# Reading the interface between a minibinder and an MmcQ/YjbR protein

The target is an MmcQ/YjbR family DNA-binding protein from Clostridioides mangenotii: MIEKYNWITEKANSLKGSNITFKEEWDAHVFKIADKMYAFIGHDNEGRDILNIKGLPEANEELRTFYKSIIPGYYSNKVHWNSILLANDDAPENNVVLDLLQESYELVFSKLTKKVRAEIEVK

The starting design is a 78-residue minibinder: SPIVDALAAKAIRLAQIVGANAGDPEKREEAYVSFMRVFRKHVIRASPAETKGVVDEVSPHLDPEERDQVRDMVARHQ

Predicted complex (target, then binder):
Amino acid sequence: MIEKYNWITEKANSLKGSNITFKEEWDAHVFKIADKMYAFIGHDNEGRDILNIKGLPEANEELRTFYKSIIPGYYSNKVHWNSILLANDDAPENNVVLDLLQESYELVFSKLTKKVRAEIEVK
Amino acid sequence: SPIVDALAAKAIRLAQIVGANAGDPEKREEAYVSFMRVFRKHVIRASPAETKGVVDEVSPHLDPEERDQVRDMVARHQ
């Protein structure tokens, strides 16, 4: 599953301080910065491939009006998370998905302390 | 059944962690995802009466939107 989404994991690994770990309890790959989750790739209850990402509530709602493949976060808080159904025919183009992934990273990064942000930037 | 009882107990413990971590949003978020995954396993195996008991136990630890999400999970599978 994760191998067919190398284009997502390569982007995540390029972000400073970002790491990916497999969480067996979730059967999912979890994307973190400074131990704070900003995305995860797994499955919904029907076995569909999902990328869960964070966003501001208004932005999350707006995205769902443009893309039927973007739904309220599955397993995660529906206000703060969206799920992208990656295998859907109407899934956003890859560059859109990568932009959303980076925006989720930046949202979480912006909430880190000044000290932690500085430590990540030096890396 | 022992499996249903174990899933109920685990779901309740995870919900308690959600409630206990209002001051640590990241830990709260991870606990919530873990809770929802275990709760789903409970719902698909349990009777409506067993599930109602778990819903009553977990609800105080969740905010209103999360309570709605829990109720939707039950309605979807029962």
């Amino acid at each position: 599953m994760i191998e067919k989404y190398n284009w997502i994991t390569e982007k995540a690994n390029s972000l400073k301080g970002s790491n990916i770990t497999f969480k067996e309890e979730w059967d999912a790959h979890v994307f973190k910065i400074a131990d704070k989750m900003y995305a995860f790739i797994g499955h919904d209850n029907e076995g569909r491939d999902i990328l869960n990402i964070k966003g501001l509530p208004e932005a999350n709602e707006e995205l769902r009006t443009f893309y039927k493949s973007i739904i309220p976060g599955y397993y995660s808080n529906k206000v703060h998370w969206n799920s992208i159904l990656l295998a859907n025919d109407d899934a956003p183009e890859n560059n859109v998905v990568l932009d959303l992934l980076q925006e989720s990273y930046e949202l979480v990064f912006s909430k880190l302390t000044k000290k932690v942000r500085a430590e990540i930037e030096v890396k | 059944s022992p499996i249903v009882d174990a899933l109920a107990a685990k779901a309740i413990r995870l919900a308690q962690i959600v409630g206990a971590n209002a001051g640590d949003p990241e830990k709260r978020e991870e606990a919530y995802v873990s809770f929802m995954r275990v709760f789903r396993k409970h719902v698909i195996r349990a009777s409506p009466a067993e599930t109602k008991g778990v819903v009553d136990e977990v609800s105080p630890h969740l905010d209103p939107e999360e309570r709605d999400q829990v109720r939707d999970m039950v309605a979807r599978h029962q």

The site on the target mixes aromatic rings with positive charges. Trp26 projects from a helix, the strands carry Met37, Phe40 and Trp81 along with Lys32, Lys36 and Lys54, and loops supply Asn45 and the stretch from Gly73 to Val79. The binder lays helix 2 across most of this surface, while helix 4 meets the loop around target Lys78.

All structures and outcomes here are computed, and none comes from a laboratory measurement. Each mutant is made from the running best, initially the starting design, and compared with it.

## 1. E30I

Q: What happens when E30I puts isoleucine in place of a glutamate on binder helix 2?

A: Predicted binding is greatly reduced, and the mutation is dropped. Binder Glu30 rests against target Trp26 and forms a salt bridge with target Lys32, whereas the mutant cannot be placed reliably on the target. Isoleucine has no charge to offer the lysine, which may account for the loss.

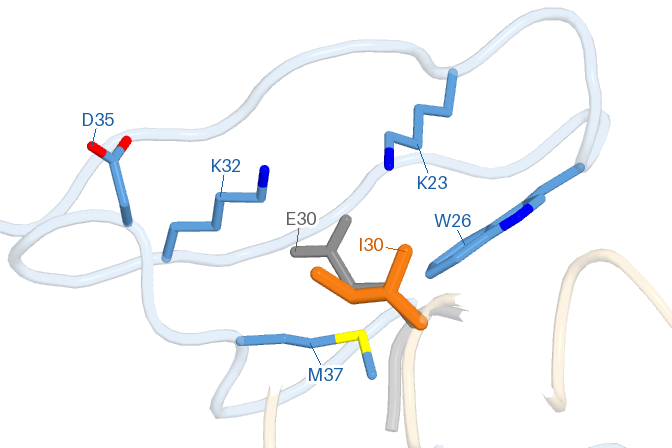
E30I is shown near target Trp26, Lys32 and Met37, with the old side chain gray, the new one orange and target residues blue. Dashes in these pictures mark polar contacts in a single prediction; a bond that most other predictions lack is treated as absent in the text.

## 2. M36R

Q: How does M36R, further along helix 2, affect the design?

A: It sharply reduces predicted binding, so methionine stays. Binder Met36 lies against target Tyr75, and with arginine no dependable complex emerges. A long, positively charged side chain may be a poor fit at this lysine-rich site.

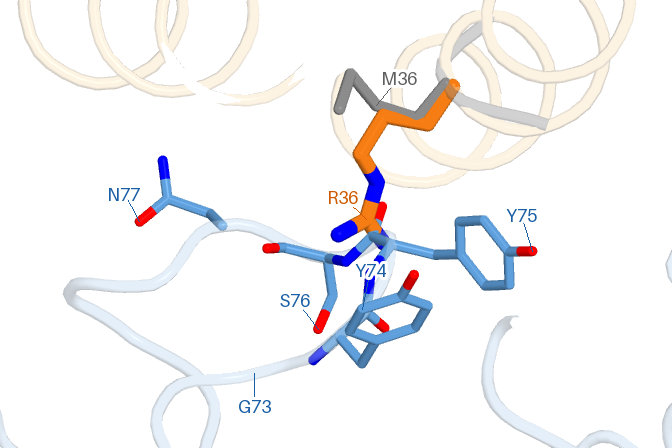
M36R is laid onto the earlier design's pose, beside target Tyr74, Tyr75 and Ser76.

## 3. E30W+R76S

Q: What comes of E30W+R76S, which changes both helix 2 and helix 4?

A: Predicted binding is greatly reduced, and neither mutation is kept. Tryptophan removes the charge that binder Glu30 pairs with target Lys32, while binder Arg76 has no consistent contact to lose. That casts suspicion on position 30, but the mutant's placement is uncertain and the effects cannot be separated.

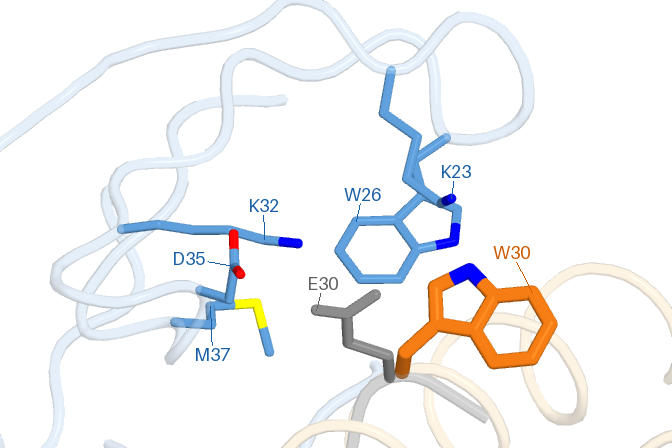
E30W is laid onto the earlier design's pose, near target Trp26, Lys32 and Met37.

## 4. S34V

Q: What does the serine-to-valine mutation S34V do on helix 2?

A: The result is a large reduction in predicted binding, and serine remains. Binder Ser34 makes a hydrogen bond to target Trp26, which valine cannot supply. The mutant has no well-defined binding mode, so the missing hydroxyl and the added bulk are only plausible causes.

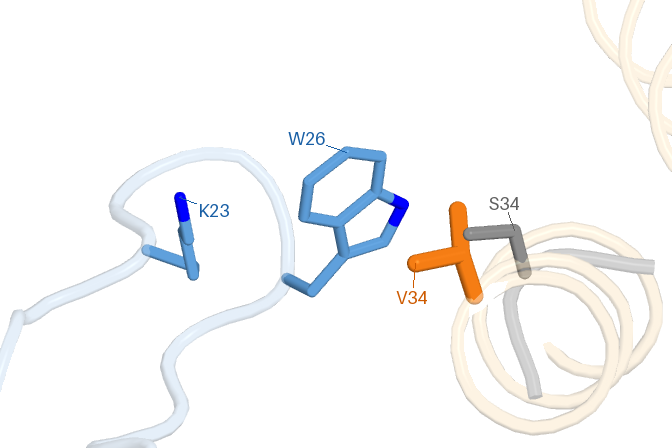
S34V is shown with target Lys23 and Trp26.

## 5. E30R

Q: How does the binder respond when E30R reverses the charge at position 30?

A: Predicted binding is strongly reduced, leaving the running best as it is. The salt bridge from binder Glu30 to target Lys32 requires opposite charges, and arginine would be expected to repel the lysine. No trustworthy arrangement of the mutant complex is available to confirm this.

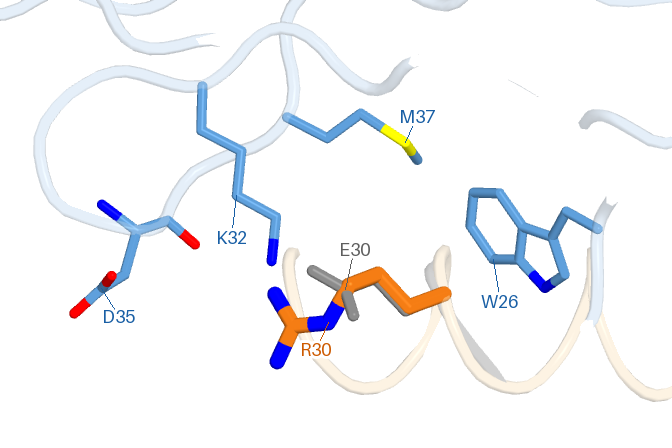
E30R is laid onto the earlier design's pose, near target Trp26, Lys32 and Asp35.

## 6. E29D+V33L

Q: What if E29D+V33L shortens one helix 2 side chain and enlarges another?

A: Predicted binding is reduced, and the pair is set aside. Binder Glu29 forms a salt bridge with target Lys54 and touches Trp81, while binder Val33 nestles among target Trp26, Phe40, Tyr75 and Ser76. The new contacts are too uncertain to read. Both mutations preserve chemical character, so reach or shape is probably at issue.

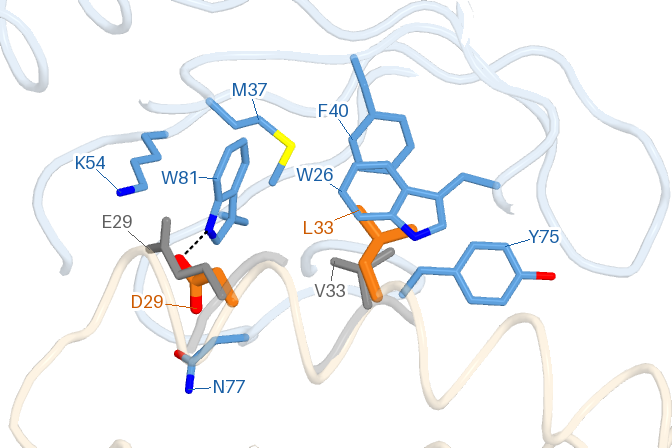
E29D+V33L is shown with target Trp26, Phe40, Lys54, Tyr75 and Trp81.

## 7. V33L

Q: What does V33L do on its own?

A: It greatly reduces predicted binding and is not kept. Binder Val33 fits among the target's aromatic rings, but the leucine mutant finds no convincing position. The space seems to suit the more compact valine. The contacts do not explain why the loss is milder with E29D present.

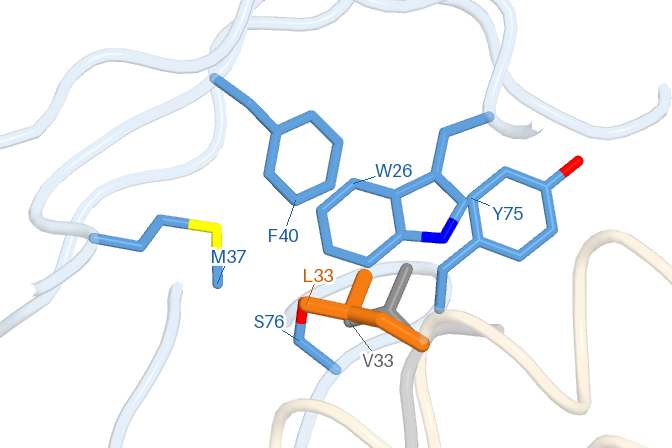
V33L is shown among target Trp26, Phe40, Tyr75 and Ser76.

## 8. M36Q

Q: How does glutamine fare at position 36, in M36Q?

A: Predicted binding is essentially unchanged, so the running best keeps methionine. Binder Gln36 lies against target Tyr75 as Met36 does, and binder Glu29 gains contact with target Met37. Taken with M36R, this suggests that a neutral side chain of about methionine's length suffices, even a polar one.

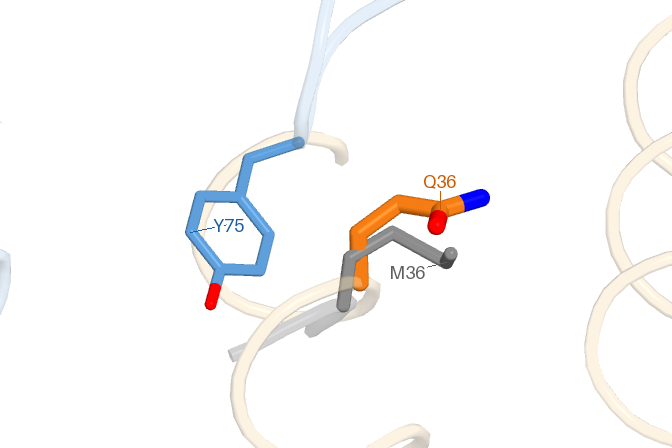
M36Q is shown beside target Tyr75.

## 9. S34Y+R76T

Q: What follows from S34Y+R76T, with tyrosine on helix 2 and threonine on helix 4?

A: Predicted binding is reduced by a wide margin, and both mutations are discarded. Binder Ser34 hydrogen-bonds to target Trp26, binder Arg76 has no regular partner, and the mutant cannot be positioned with any certainty. Tyrosine may be too large to put its hydroxyl where serine does, though R76T could also contribute.

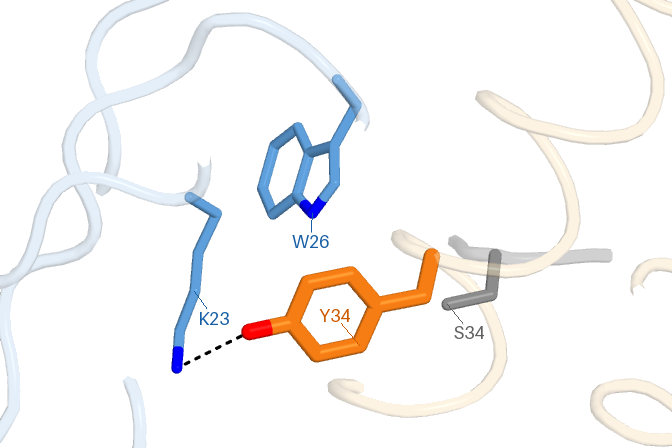
S34Y is shown with target Lys23 and Trp26.

## 10. E26D

Q: What is the effect of E26D, which shortens an acidic side chain on helix 2?

A: Predicted binding is improved, and this mutant becomes the running best. Binder Glu26 merely lies against target Lys36, whereas Asp26 keeps that contact and adds a salt bridge. The shorter side chain apparently holds the same charge in a better position to meet the lysine.

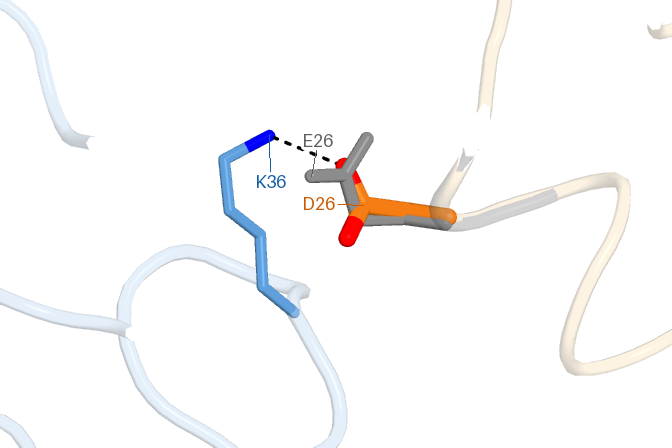
E26D is shown beside target Lys36.

## 11. E65I+R76Q

Q: What happens when E65I+R76Q replaces two charged residues on helix 4?

A: Predicted binding is greatly improved, and both mutations are carried forward. Binder Glu65 touches target Val79, while Ile65 lies against both Val79 and Lys78. Binder Arg76 only grazes target Asn45, and Gln76 has no consistent contact. Elsewhere, binder Glu30 reaches target Met37, and binder Arg40 meets target Tyr74 and hydrogen-bonds to its backbone.

Isoleucine plausibly suits the nonpolar patch made by a valine and a lysine's carbon chain. Neither mutation is tested alone, however, so the credit belongs to the pair.

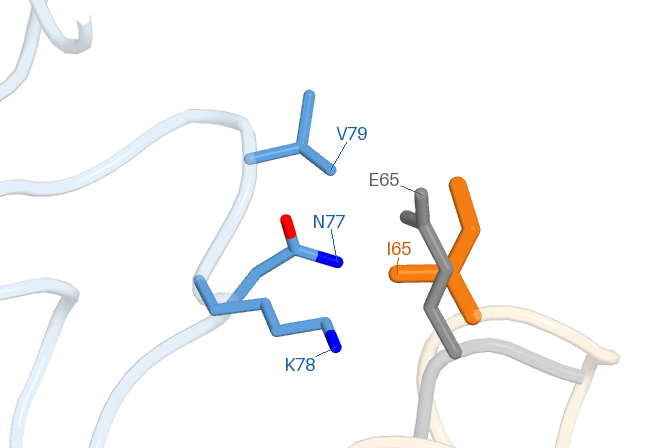
E65I is shown with target Asn77, Lys78 and Val79.

## 12. D68E

Q: How does lengthening an acidic side chain on helix 4 with D68E turn out?

A: It leaves predicted binding about unchanged, and aspartate stays. Binder Asp68 forms a salt bridge with target Lys78, and Glu68 preserves it while adding some packing against that residue. The flexible lysine can probably accommodate either length.

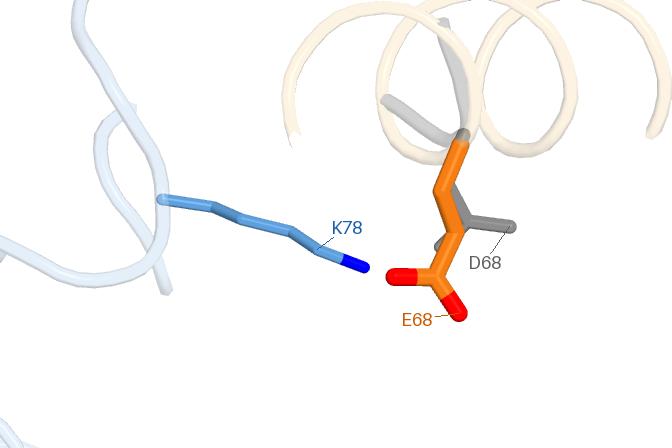
D68E is shown beside target Lys78.

## 13. E30M

Q: What does a flexible, nonpolar side chain do at position 30, in E30M?

A: Predicted binding is reduced, so glutamate is retained. Binder Met30 keeps the contacts with target Trp26 and Met37 and also lies against Lys23 and Lys32, but the salt bridge to Lys32 is gone. Binder His77 gains a hydrogen bond to target Tyr74, while binder Arg40 loses its bond to that residue's backbone. Broader packing seems a poor substitute for the negative charge, consistent with the other replacements at position 30.

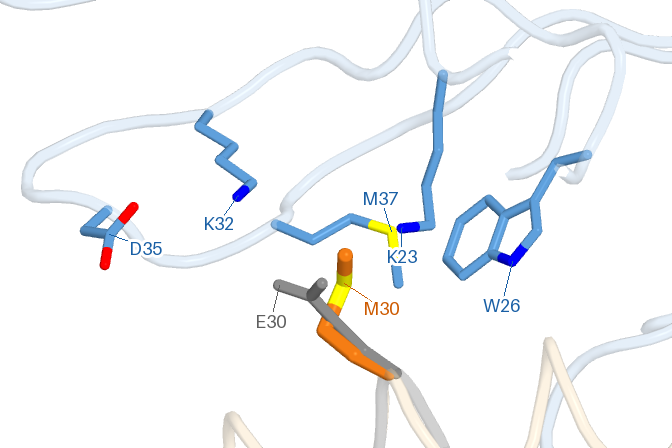
E30M is shown with target Lys23, Trp26, Lys32 and Met37.

## 14. D68A

Q: What if D68A trims position 68 to a methyl group?

A: A large reduction in predicted binding follows, and the mutation is dropped. The salt bridge from binder Asp68 to target Lys78 disappears, and alanine finds no lasting contact. Binder Glu30 also loses target Met37, binder Tyr32 loses target Asn77, and binder Arg40 loses its hydrogen bond to the target Tyr74 backbone. Alongside D68E, this suggests that charge matters more here than exact length.

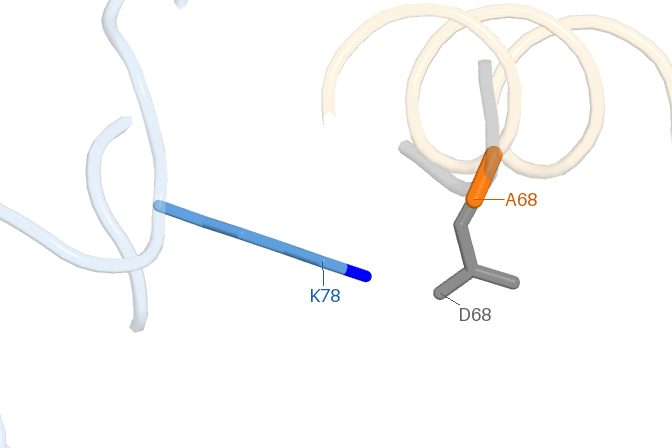
D68A is shown beside target Lys78.

## 15. R37I

Q: How does R37I, an arginine-to-isoleucine mutation on helix 2, compare?

A: It improves predicted binding and joins the running best. Binder Arg37 lies against target Trp26 and Tyr75 and hydrogen-bonds to the Trp26 backbone. Ile37 gives up that bond but keeps the aromatic neighbours. Binder Ile44 now touches target Asn45, while binder Glu30 loses target Met37.

A compact hydrophobic residue may serve these rings better than a flexible, charged one. A hydrogen bond does not always repay the cost of immobilising a side chain and stripping away its water.

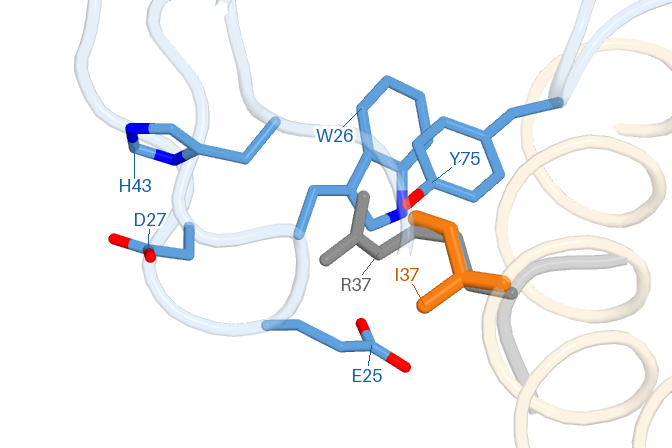
R37I is shown with target Trp26, Asp27, His43 and Tyr75.

## 16. V33L

Q: What does V33L do in the present running best?

A: Predicted binding is reduced, and valine stays. Binder Leu33 still meets target Trp26, Phe40 and Tyr75, but trades Ser76 for Met37. Binder Arg40 and His77 replace Ile44 against target Asn45, Arg40 loses its bond to the target Tyr74 backbone, and binder Tyr32 parts from target Asn77. These scattered changes suggest that the larger side chain alters how the whole helix sits.

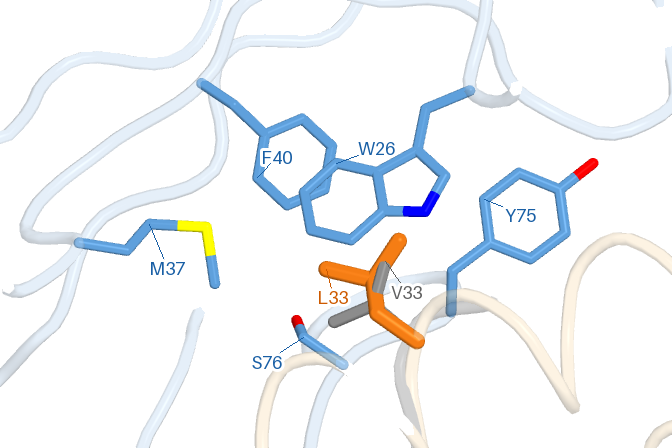
V33L is shown among target Trp26, Met37, Phe40 and Tyr75.

## 17. R40E

Q: What comes of reversing a charge on helix 2 with R40E?

A: Predicted binding is improved, making this the running best. Binder Arg40 contacts target Tyr74 and Tyr75 and bonds to the Tyr74 backbone. Glu40 lies against both tyrosines and Asn45, and hydrogen-bonds to each tyrosine. Binder Met73 also meets these tyrosines and binder Gln76 bonds to Tyr74, although binder Tyr32 loses target Asn77. Glutamate is a good hydrogen-bond acceptor, and it may help seat this loop against both binder helices.

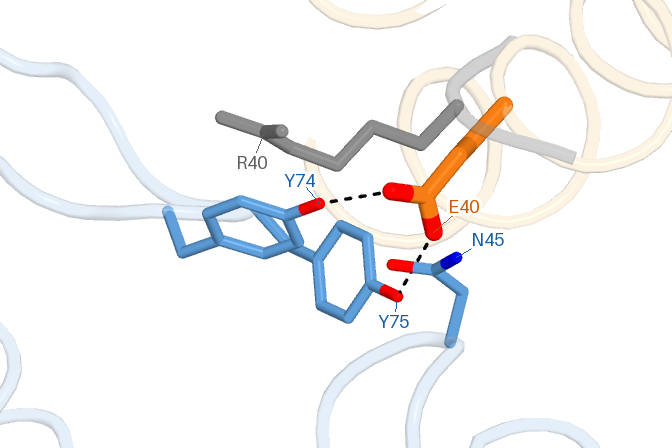
R40E is shown with target Asn45, Tyr74 and Tyr75.

## 18. I44Y

Q: What happens when I44Y places an aromatic ring one turn further along helix 2?

A: Predicted binding is practically unchanged, so isoleucine is kept. Binder Tyr44 retains the contact with target Asn45 and reaches Glu46, to which it hydrogen-bonds. Meanwhile binder His77 bonds to target Tyr74, binder Gln76 lets go of it, and binder Met73 loses target Tyr75. The gains and losses may simply cancel.

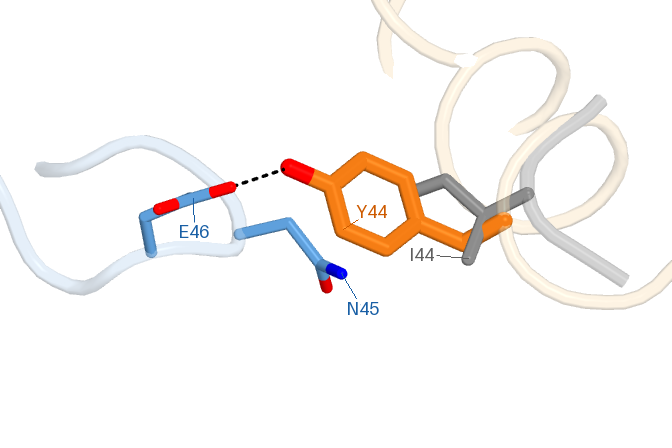
I44Y is shown with target Asn45 and Glu46.

## 19. D26R+E40Y

Q: How does the design fare when D26R+E40Y replaces two acidic residues on helix 2?

A: The pair reduces predicted binding and is not adopted. Binder Arg26 exchanges the salt bridge with target Lys36 for one with Asp35, but comes close to the like charge of Lys32. Binder Tyr40 touches target Asn45 and Tyr75 and bonds to the Asn45 backbone, yet lacks glutamate's hydrogen bonds to the tyrosines. Binder Gln76 loses target Tyr74, while binder Tyr32 regains target Asn77. Repulsion, lost hydrogen bonds or both could be responsible.

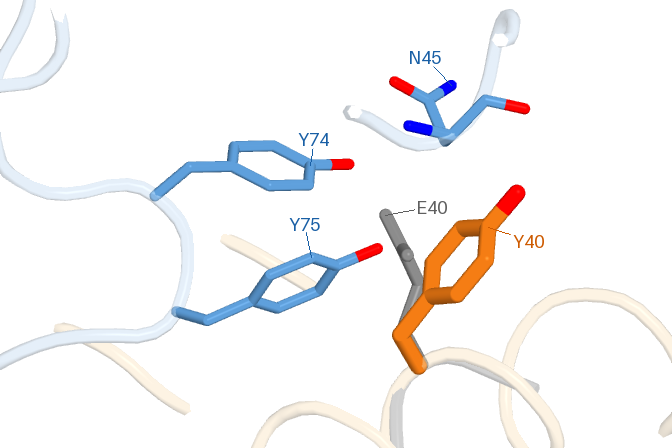
E40Y is shown with target Asn45, Tyr74 and Tyr75.

## What the predictions favor

The overall best is mutant 17, which carries E26D+R37I+R40E+E65I+R76Q. Its predicted binding is greatly improved over the start, and its interface is modelled with confidence.

Its sequence is: SPIVDALAAKAIRLAQIVGANAGDPDKREEAYVSFMIVFEKHVIRASPAETKGVVDEVSPHLDPIERDQVRDMVAQHQ

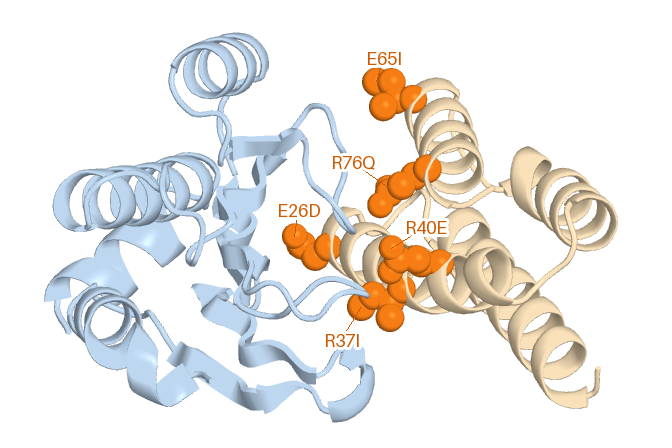
The whole final complex is shown with the target pale blue, the binder pale orange and side chains that differ from the start as orange spheres.

The predictions favor acidic residues facing the target's lysines. Binder Asp26, Glu29 and Glu30 pair with target Lys36, Lys54 and Lys32 respectively, and binder Asp68 and Asp72 share target Lys78. Aspartate is preferred to glutamate at position 26, while either serves at 68.

Around target Trp26 and Tyr75, they favor compact binder side chains: valine at 33, isoleucine at 37 and a hydrogen-bonding serine at 34. Position 36 accepts neutral methionine or glutamine, and position 44, beside target Asn45, takes isoleucine or tyrosine. Along the target loop, glutamate is favored at binder position 40, where it bonds to Tyr74 and Tyr75. Helix 4 adds backbone hydrogen bonds from Gln69 and packing from Met73, along with Ile65 and Gln76, whose benefit is established only as a pair.

The changes to avoid, by these predictions, are removing the negative charge at binder position 30 or 68, enlarging Val33 or Ser34, placing arginine at 36, and combining arginine at 26 with tyrosine at 40.